Engineer: The target is a bacterial MmcQ/YjbR family DNA-binding protein: MTLDGFRRMALGLPEVTEEAHMGHPDFRVRGKIFATLCAPSAEWGMVKLTPEQQDAFVDSAPAVFTPVKGGWGRGGATNVRLRAATARILRPALMTAWSNAAPRSLTAAAGPSTRRPSRSRNRQ

The starting nanobody, numbered sequentially, is: QVQLVESGGGSVQAGGSLRLSCAASGNVSSLLVMGWFRQGPGKEREGVASISLLISRAYYTDSVKGRFTISQDNAKNTIYLQMNSLKPEDTAMYFCAGIVGGNWKWSDVSSYDYWGRGTQVTVSS

Analyst: All the structures and binding outcomes we discuss are computed predictions, not measurements.

Engineer: What does Asn103Tyr + Lys105Arg do in the binder's CDR3?

Analyst: Asn103 rests against target Thr50 and Asn100, while Lys105 only grazes target Glu52. The pair is expected to hurt. The variant has no reliable predicted placement; tyrosine may be too bulky here, though either mutation could be responsible.

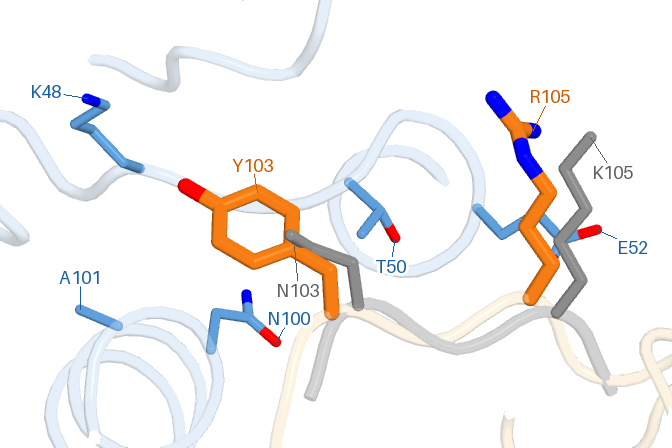
Asn103Tyr + Lys105Arg near target Thr50, Glu52 and Asn100, with old side chains gray, new ones orange and target residues blue. Only one of the repeated predictions is pictured each time, with dashes for its possible hydrogen bonds; the text follows the consensus of the predictions, so the two can differ.

Engineer: And Ser30Gly, in CDR1?

Analyst: Ser30 brushes target Thr107, Ala108, Gly111 and Pro112. Glycine is expected to hurt, leaving the binding pose uncertain. Such light contacts explain little, but glycine may make the loop too flexible.

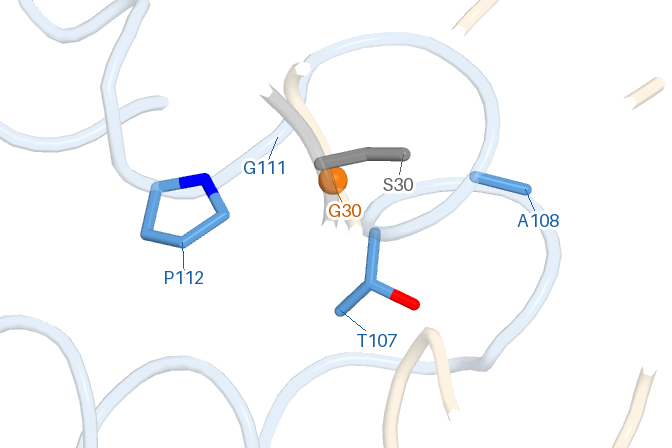
Ser30Gly beside target Thr107, Ala108, Gly111 and Pro112.

Engineer: What about Asn27Phe + Tyr114Phe?

Analyst: Asn27 in CDR1 hydrogen-bonds to the backbone of target Ala108, which Tyr114 in CDR3 just reaches. Together the mutations are expected to hurt, and no convincing complex emerges. Phenylalanine's side chain cannot make that hydrogen bond, a plausible cause that this pair does not isolate.

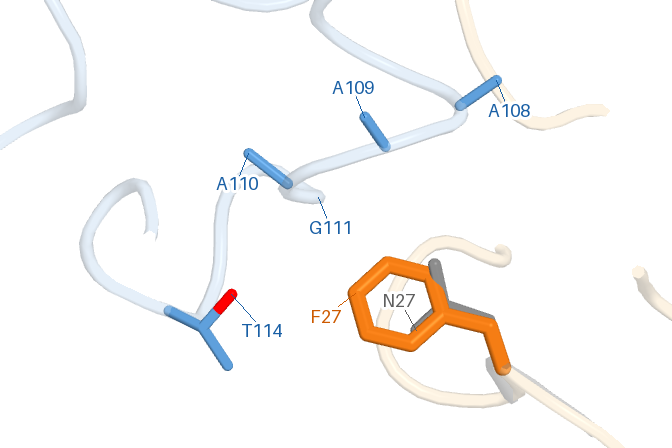
Asn27Phe, overlaid on the parent pose, near target Ala108 and Ala109.

Engineer: How does Leu32Phe fare?

Analyst: Leu32 in CDR1 lies against target Pro112, in a loop. This mutation is expected to help greatly, and it enters the parent sequence. Phe32 sits against target Met95 and Ser99 instead, suggesting that the larger, flat ring reaches a helix surface where it fits more snugly.

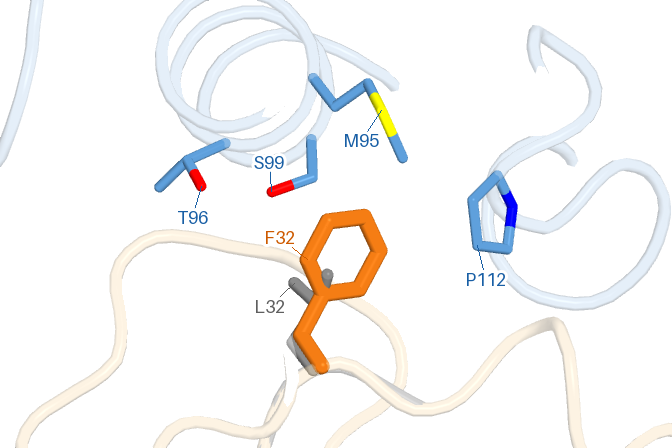
Leu32Phe among target Met95, Thr96, Ser99 and Pro112.

Engineer: With Phe32 in place, what does Gly102Asp + Asp113Tyr do?

Analyst: In CDR3, Gly102 shares a backbone-to-backbone hydrogen bond with target Ser99, and Asp113 forms a salt bridge with target Arg104. The combination is expected to hurt badly. The binder cannot be placed reliably, perhaps because one mutation crowds a close backbone approach and the other removes a charge pair.

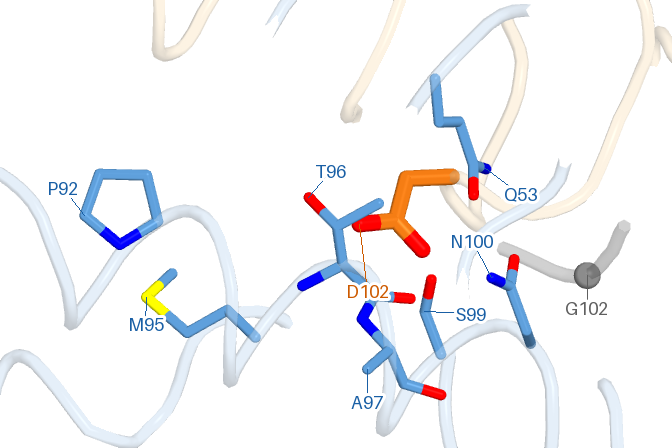
Gly102Asp, overlaid on the parent pose, near target Thr96, Ser99 and Asn100.

Engineer: And Asp113Glu alone?

Analyst: Asp113 both touches target Arg104 and pairs with its charge. Glutamate is expected to hurt severely, with no dependable pose. It keeps the charge but adds a carbon, so the site probably depends on aspartate's exact reach.

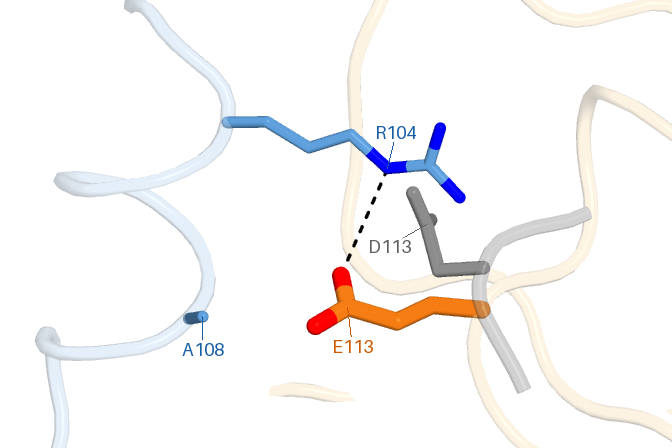
Asp113Glu beside target Arg104 and Ala108.

Engineer: What happens with Leu54Tyr + Tyr114Leu?

Analyst: Leu54 in CDR2 nestles against target Pro92 and Met95, while binder Tyr114 now has no consistent target contact. These mutations are expected to hurt a great deal, and the pose becomes uncertain. Tyrosine may overfill the hydrophobic site, although losing Tyr114 could also disturb the binder's own CDR3.

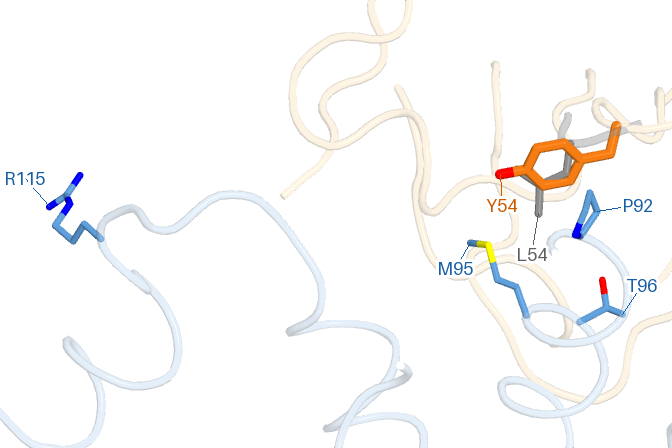
Leu54Tyr near target Pro92, Met95 and Thr96.

Engineer: And its neighbour, Ile55Ser?

Analyst: Ile55 covers target Ala56 and Phe57. Serine is expected to hurt sharply. No trustworthy arrangement is predicted, probably because a small polar side chain cannot bury that nonpolar patch.

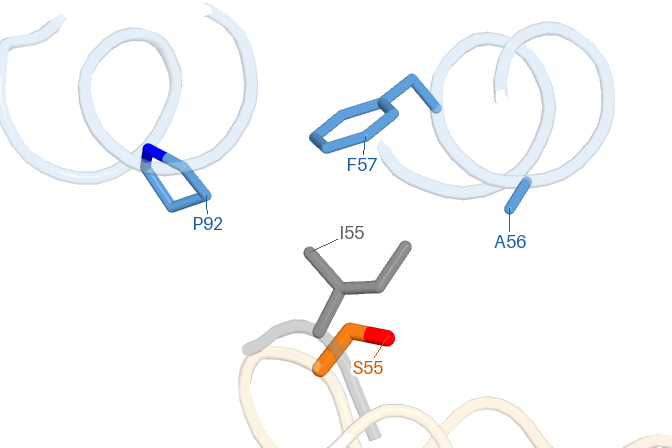
Ile55Ser, overlaid on the parent pose, near target Ala56, Phe57 and Pro92.

Engineer: What about Tyr59Leu + Gly102Ala?

Analyst: Tyr59 in CDR2 leans on target Glu52, and Gly102 has its backbone bond to target Ser99. The pair is expected to hurt heavily, leaving no credible placement. Both variants replacing Gly102 fare poorly, hinting that there is no room for a side chain, but each carries a second mutation.

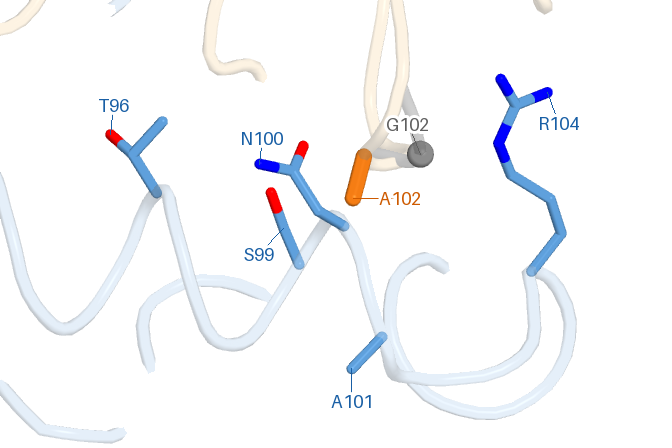
Gly102Ala, overlaid on the parent pose, near target Ser99 and Asn100.

Engineer: How about Arg57Thr + Trp104Thr?

Analyst: Arg57 in CDR2 touches target Ala56 and forms a salt bridge with target Asp59. Trp104 in CDR3 lies against target Gln53. Two threonines are expected to hurt considerably, and the complex is no longer well defined. Shortening both side chains probably gives up too much contact surface, though their effects cannot be separated.

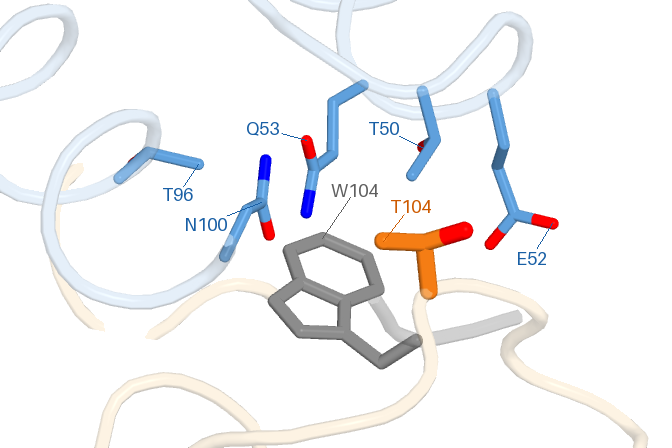
Trp104Thr, overlaid on the parent pose, near target Glu52, Gln53 and Thr96.

Engineer: What does Arg57His do by itself?

Analyst: It replaces the same arginine that meets target Ala56 and Asp59. Histidine is expected to help substantially, and it joins Phe32 in the parent sequence. His57 keeps the Ala56 contact without the salt bridge, and binder Trp104 gains contact with target Glu52. The bridge therefore looks dispensable, and a compact ring may let the neighbouring loops settle better.

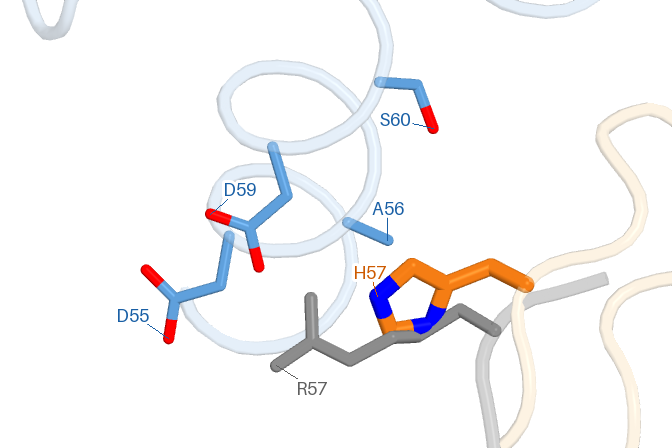
Arg57His beside target Asp55, Ala56, Asp59 and Ser60.

Engineer: On that parent sequence, what about Val100His?

Analyst: Val100 in CDR3 hydrogen-bonds through its backbone to target Thr107 and rests on target Ala108. The mutation is expected to make little difference, so valine stays. His100 also bonds to Thr107 and touches Ala108, adding contact with target Arg104. The site seems to accept a larger residue without rewarding it.

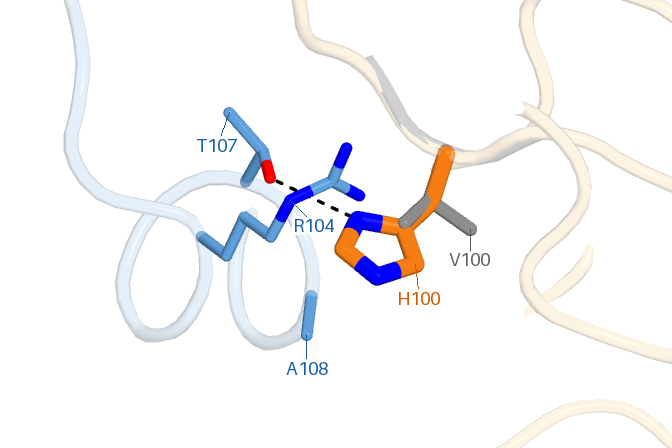
Val100His near target Arg104, Thr107 and Ala108.

Engineer: And Gly101Val, one position along?

Analyst: The backbone of Gly101 hydrogen-bonds to target Arg104. Valine is expected to hurt markedly. It presses against Arg104 without that bond. Binder Asn103 gains a backbone hydrogen bond to target Asn100 but loses target Thr50, and binder Trp104 loses target Glu52. The added bulk appears to shift CDR3, with effects beyond the mutated position.

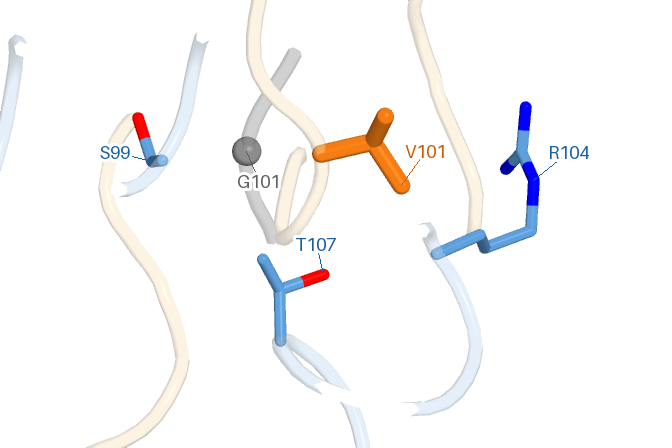
Gly101Val among target Ser99, Arg104 and Thr107.

Engineer: What comes of Ser29Gln + Tyr59Phe?

Analyst: Ser29 in CDR1 skims target Gly111 and Pro112, and Tyr59 sits against target Glu52. The pair is expected neither to help nor to hurt appreciably, so the parent sequence stands. Gln29 remains in light contact, now also with target Ser113. Phe59 keeps Glu52, and binder His57 picks up target Asp59. At binder position 59, the ring seems to matter more than the hydroxyl.

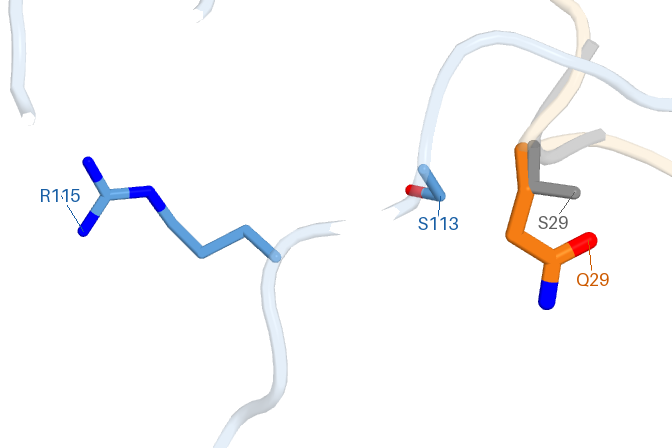
Ser29Gln near target Ser113 and Arg115.

Engineer: And Ser29Glu + Trp106Ile?

Analyst: Ser29 has those same faint contacts, while Trp106 in CDR3 lies against target Glu52 and hydrogen-bonds to it through the backbone. This pair is expected to help, and both mutations enter the parent sequence. Glu29 settles against target Ser113, Ile106 preserves both interactions with Glu52, and binder Trp104 trades target Glu52 for Thr96. The gain could come from firmer CDR1 contact or a reseated CDR3, so neither mutation can take the credit alone.

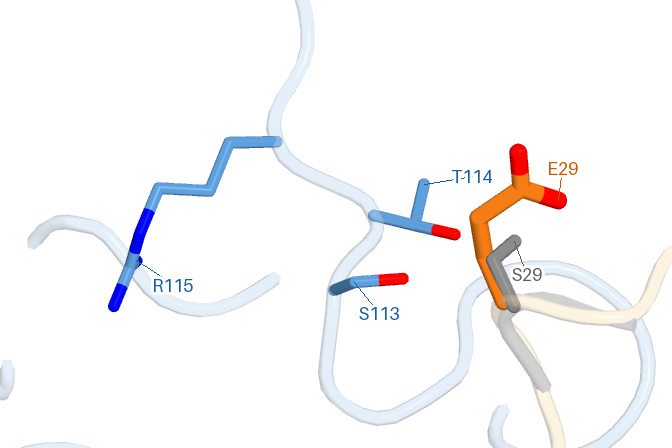
Ser29Glu beside target Ser113, Thr114 and Arg115.

Engineer: From there, what does Gly101Pro do?

Analyst: In this parent sequence, Gly101 makes only glancing contact with target Ser99, Arg104 and Thr107. Proline is expected to hurt badly, and no reliable pose remains. Taken with the valine result, this suggests that the loop needs glycine's small size or backbone freedom, even when its direct contacts are slight.

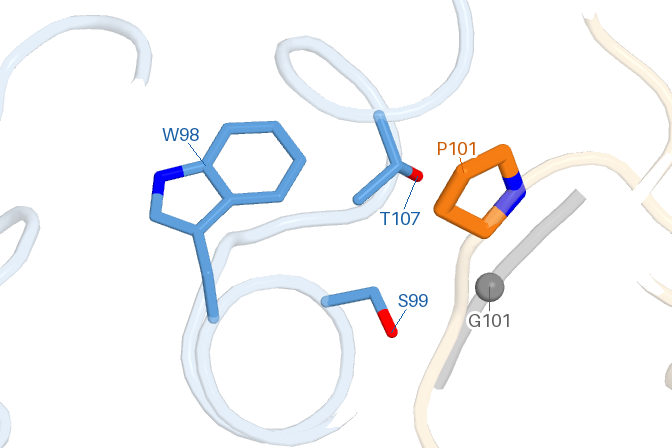
Gly101Pro near target Trp98, Ser99 and Thr107.

Engineer: How does Leu54Val fare?

Analyst: Leu54 still rests on target Pro92 and Met95. Shortening it is expected to hurt greatly. Val54 keeps Pro92 but touches target Pro112 in place of Met95, and binder Trp104 loses target Thr96. Being hydrophobic is apparently not enough. Leucine's length and shape seem to matter, which also fits the earlier variant with tyrosine here.

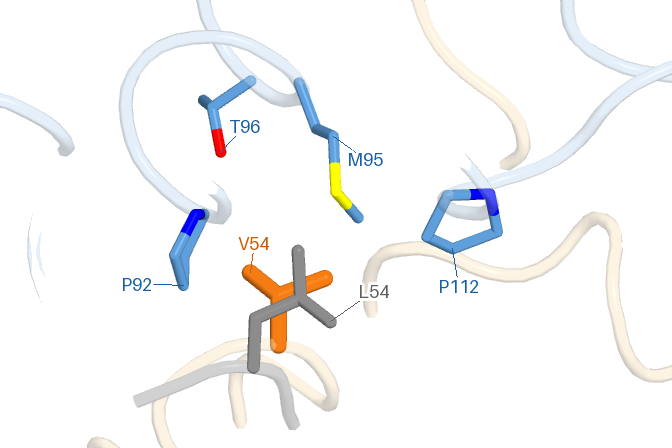
Leu54Val among target Pro92, Met95, Thr96 and Pro112.

Engineer: Which design comes out best overall?

Analyst: The one carrying Ser29Glu + Leu32Phe + Arg57His + Trp106Ile, which together are expected to help greatly relative to the start: QVQLVESGGGSVQAGGSLRLSCAASGNVESLFVMGWFRQGPGKEREGVASISLLISHAYYTDSVKGRFTISQDNAKNTIYLQMNSLKPEDTAMYFCAGIVGGNWKISDVSSYDYWGRGTQVTVSS

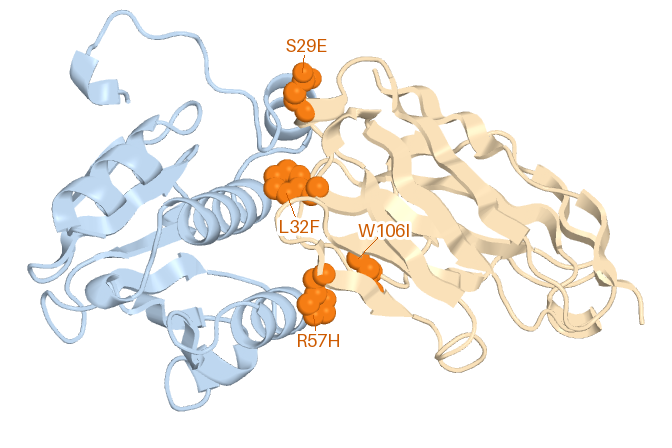
The whole final complex, with the target pale blue, the binder pale orange and side chains that differ from the start as orange spheres.

Engineer: What does this target want from a binder?

Analyst: The predictions favor closely fitted nonpolar side chains on its helices: binder Phe32 on target Met95, Thr96 and Ser99, Leu54 on target Pro92 and Met95, and Ile55 on target Ala56, Phe57 and Pro92. Beside them, they prefer histidine to arginine at binder position 57.

In CDR3, they favor glycines at 101 and 102, a short acidic Asp113 facing target Arg104, and backbone hydrogen bonds from binder positions 100, 102 and 106 to target Thr107, Ser99 and Glu52, respectively. Position 100 accepts valine or histidine. Support for the binder's polar Asn27 and Asn103, acidic Glu29, aromatic residues at 59 and 104, and Ile106 is less certain, because it comes from paired mutations.

The changes to avoid, by these predictions, are replacing those CDR3 glycines, putting glycine at binder position 30, resizing Leu54, making Ile55 small and polar, and lengthening Asp113, even with its charge intact.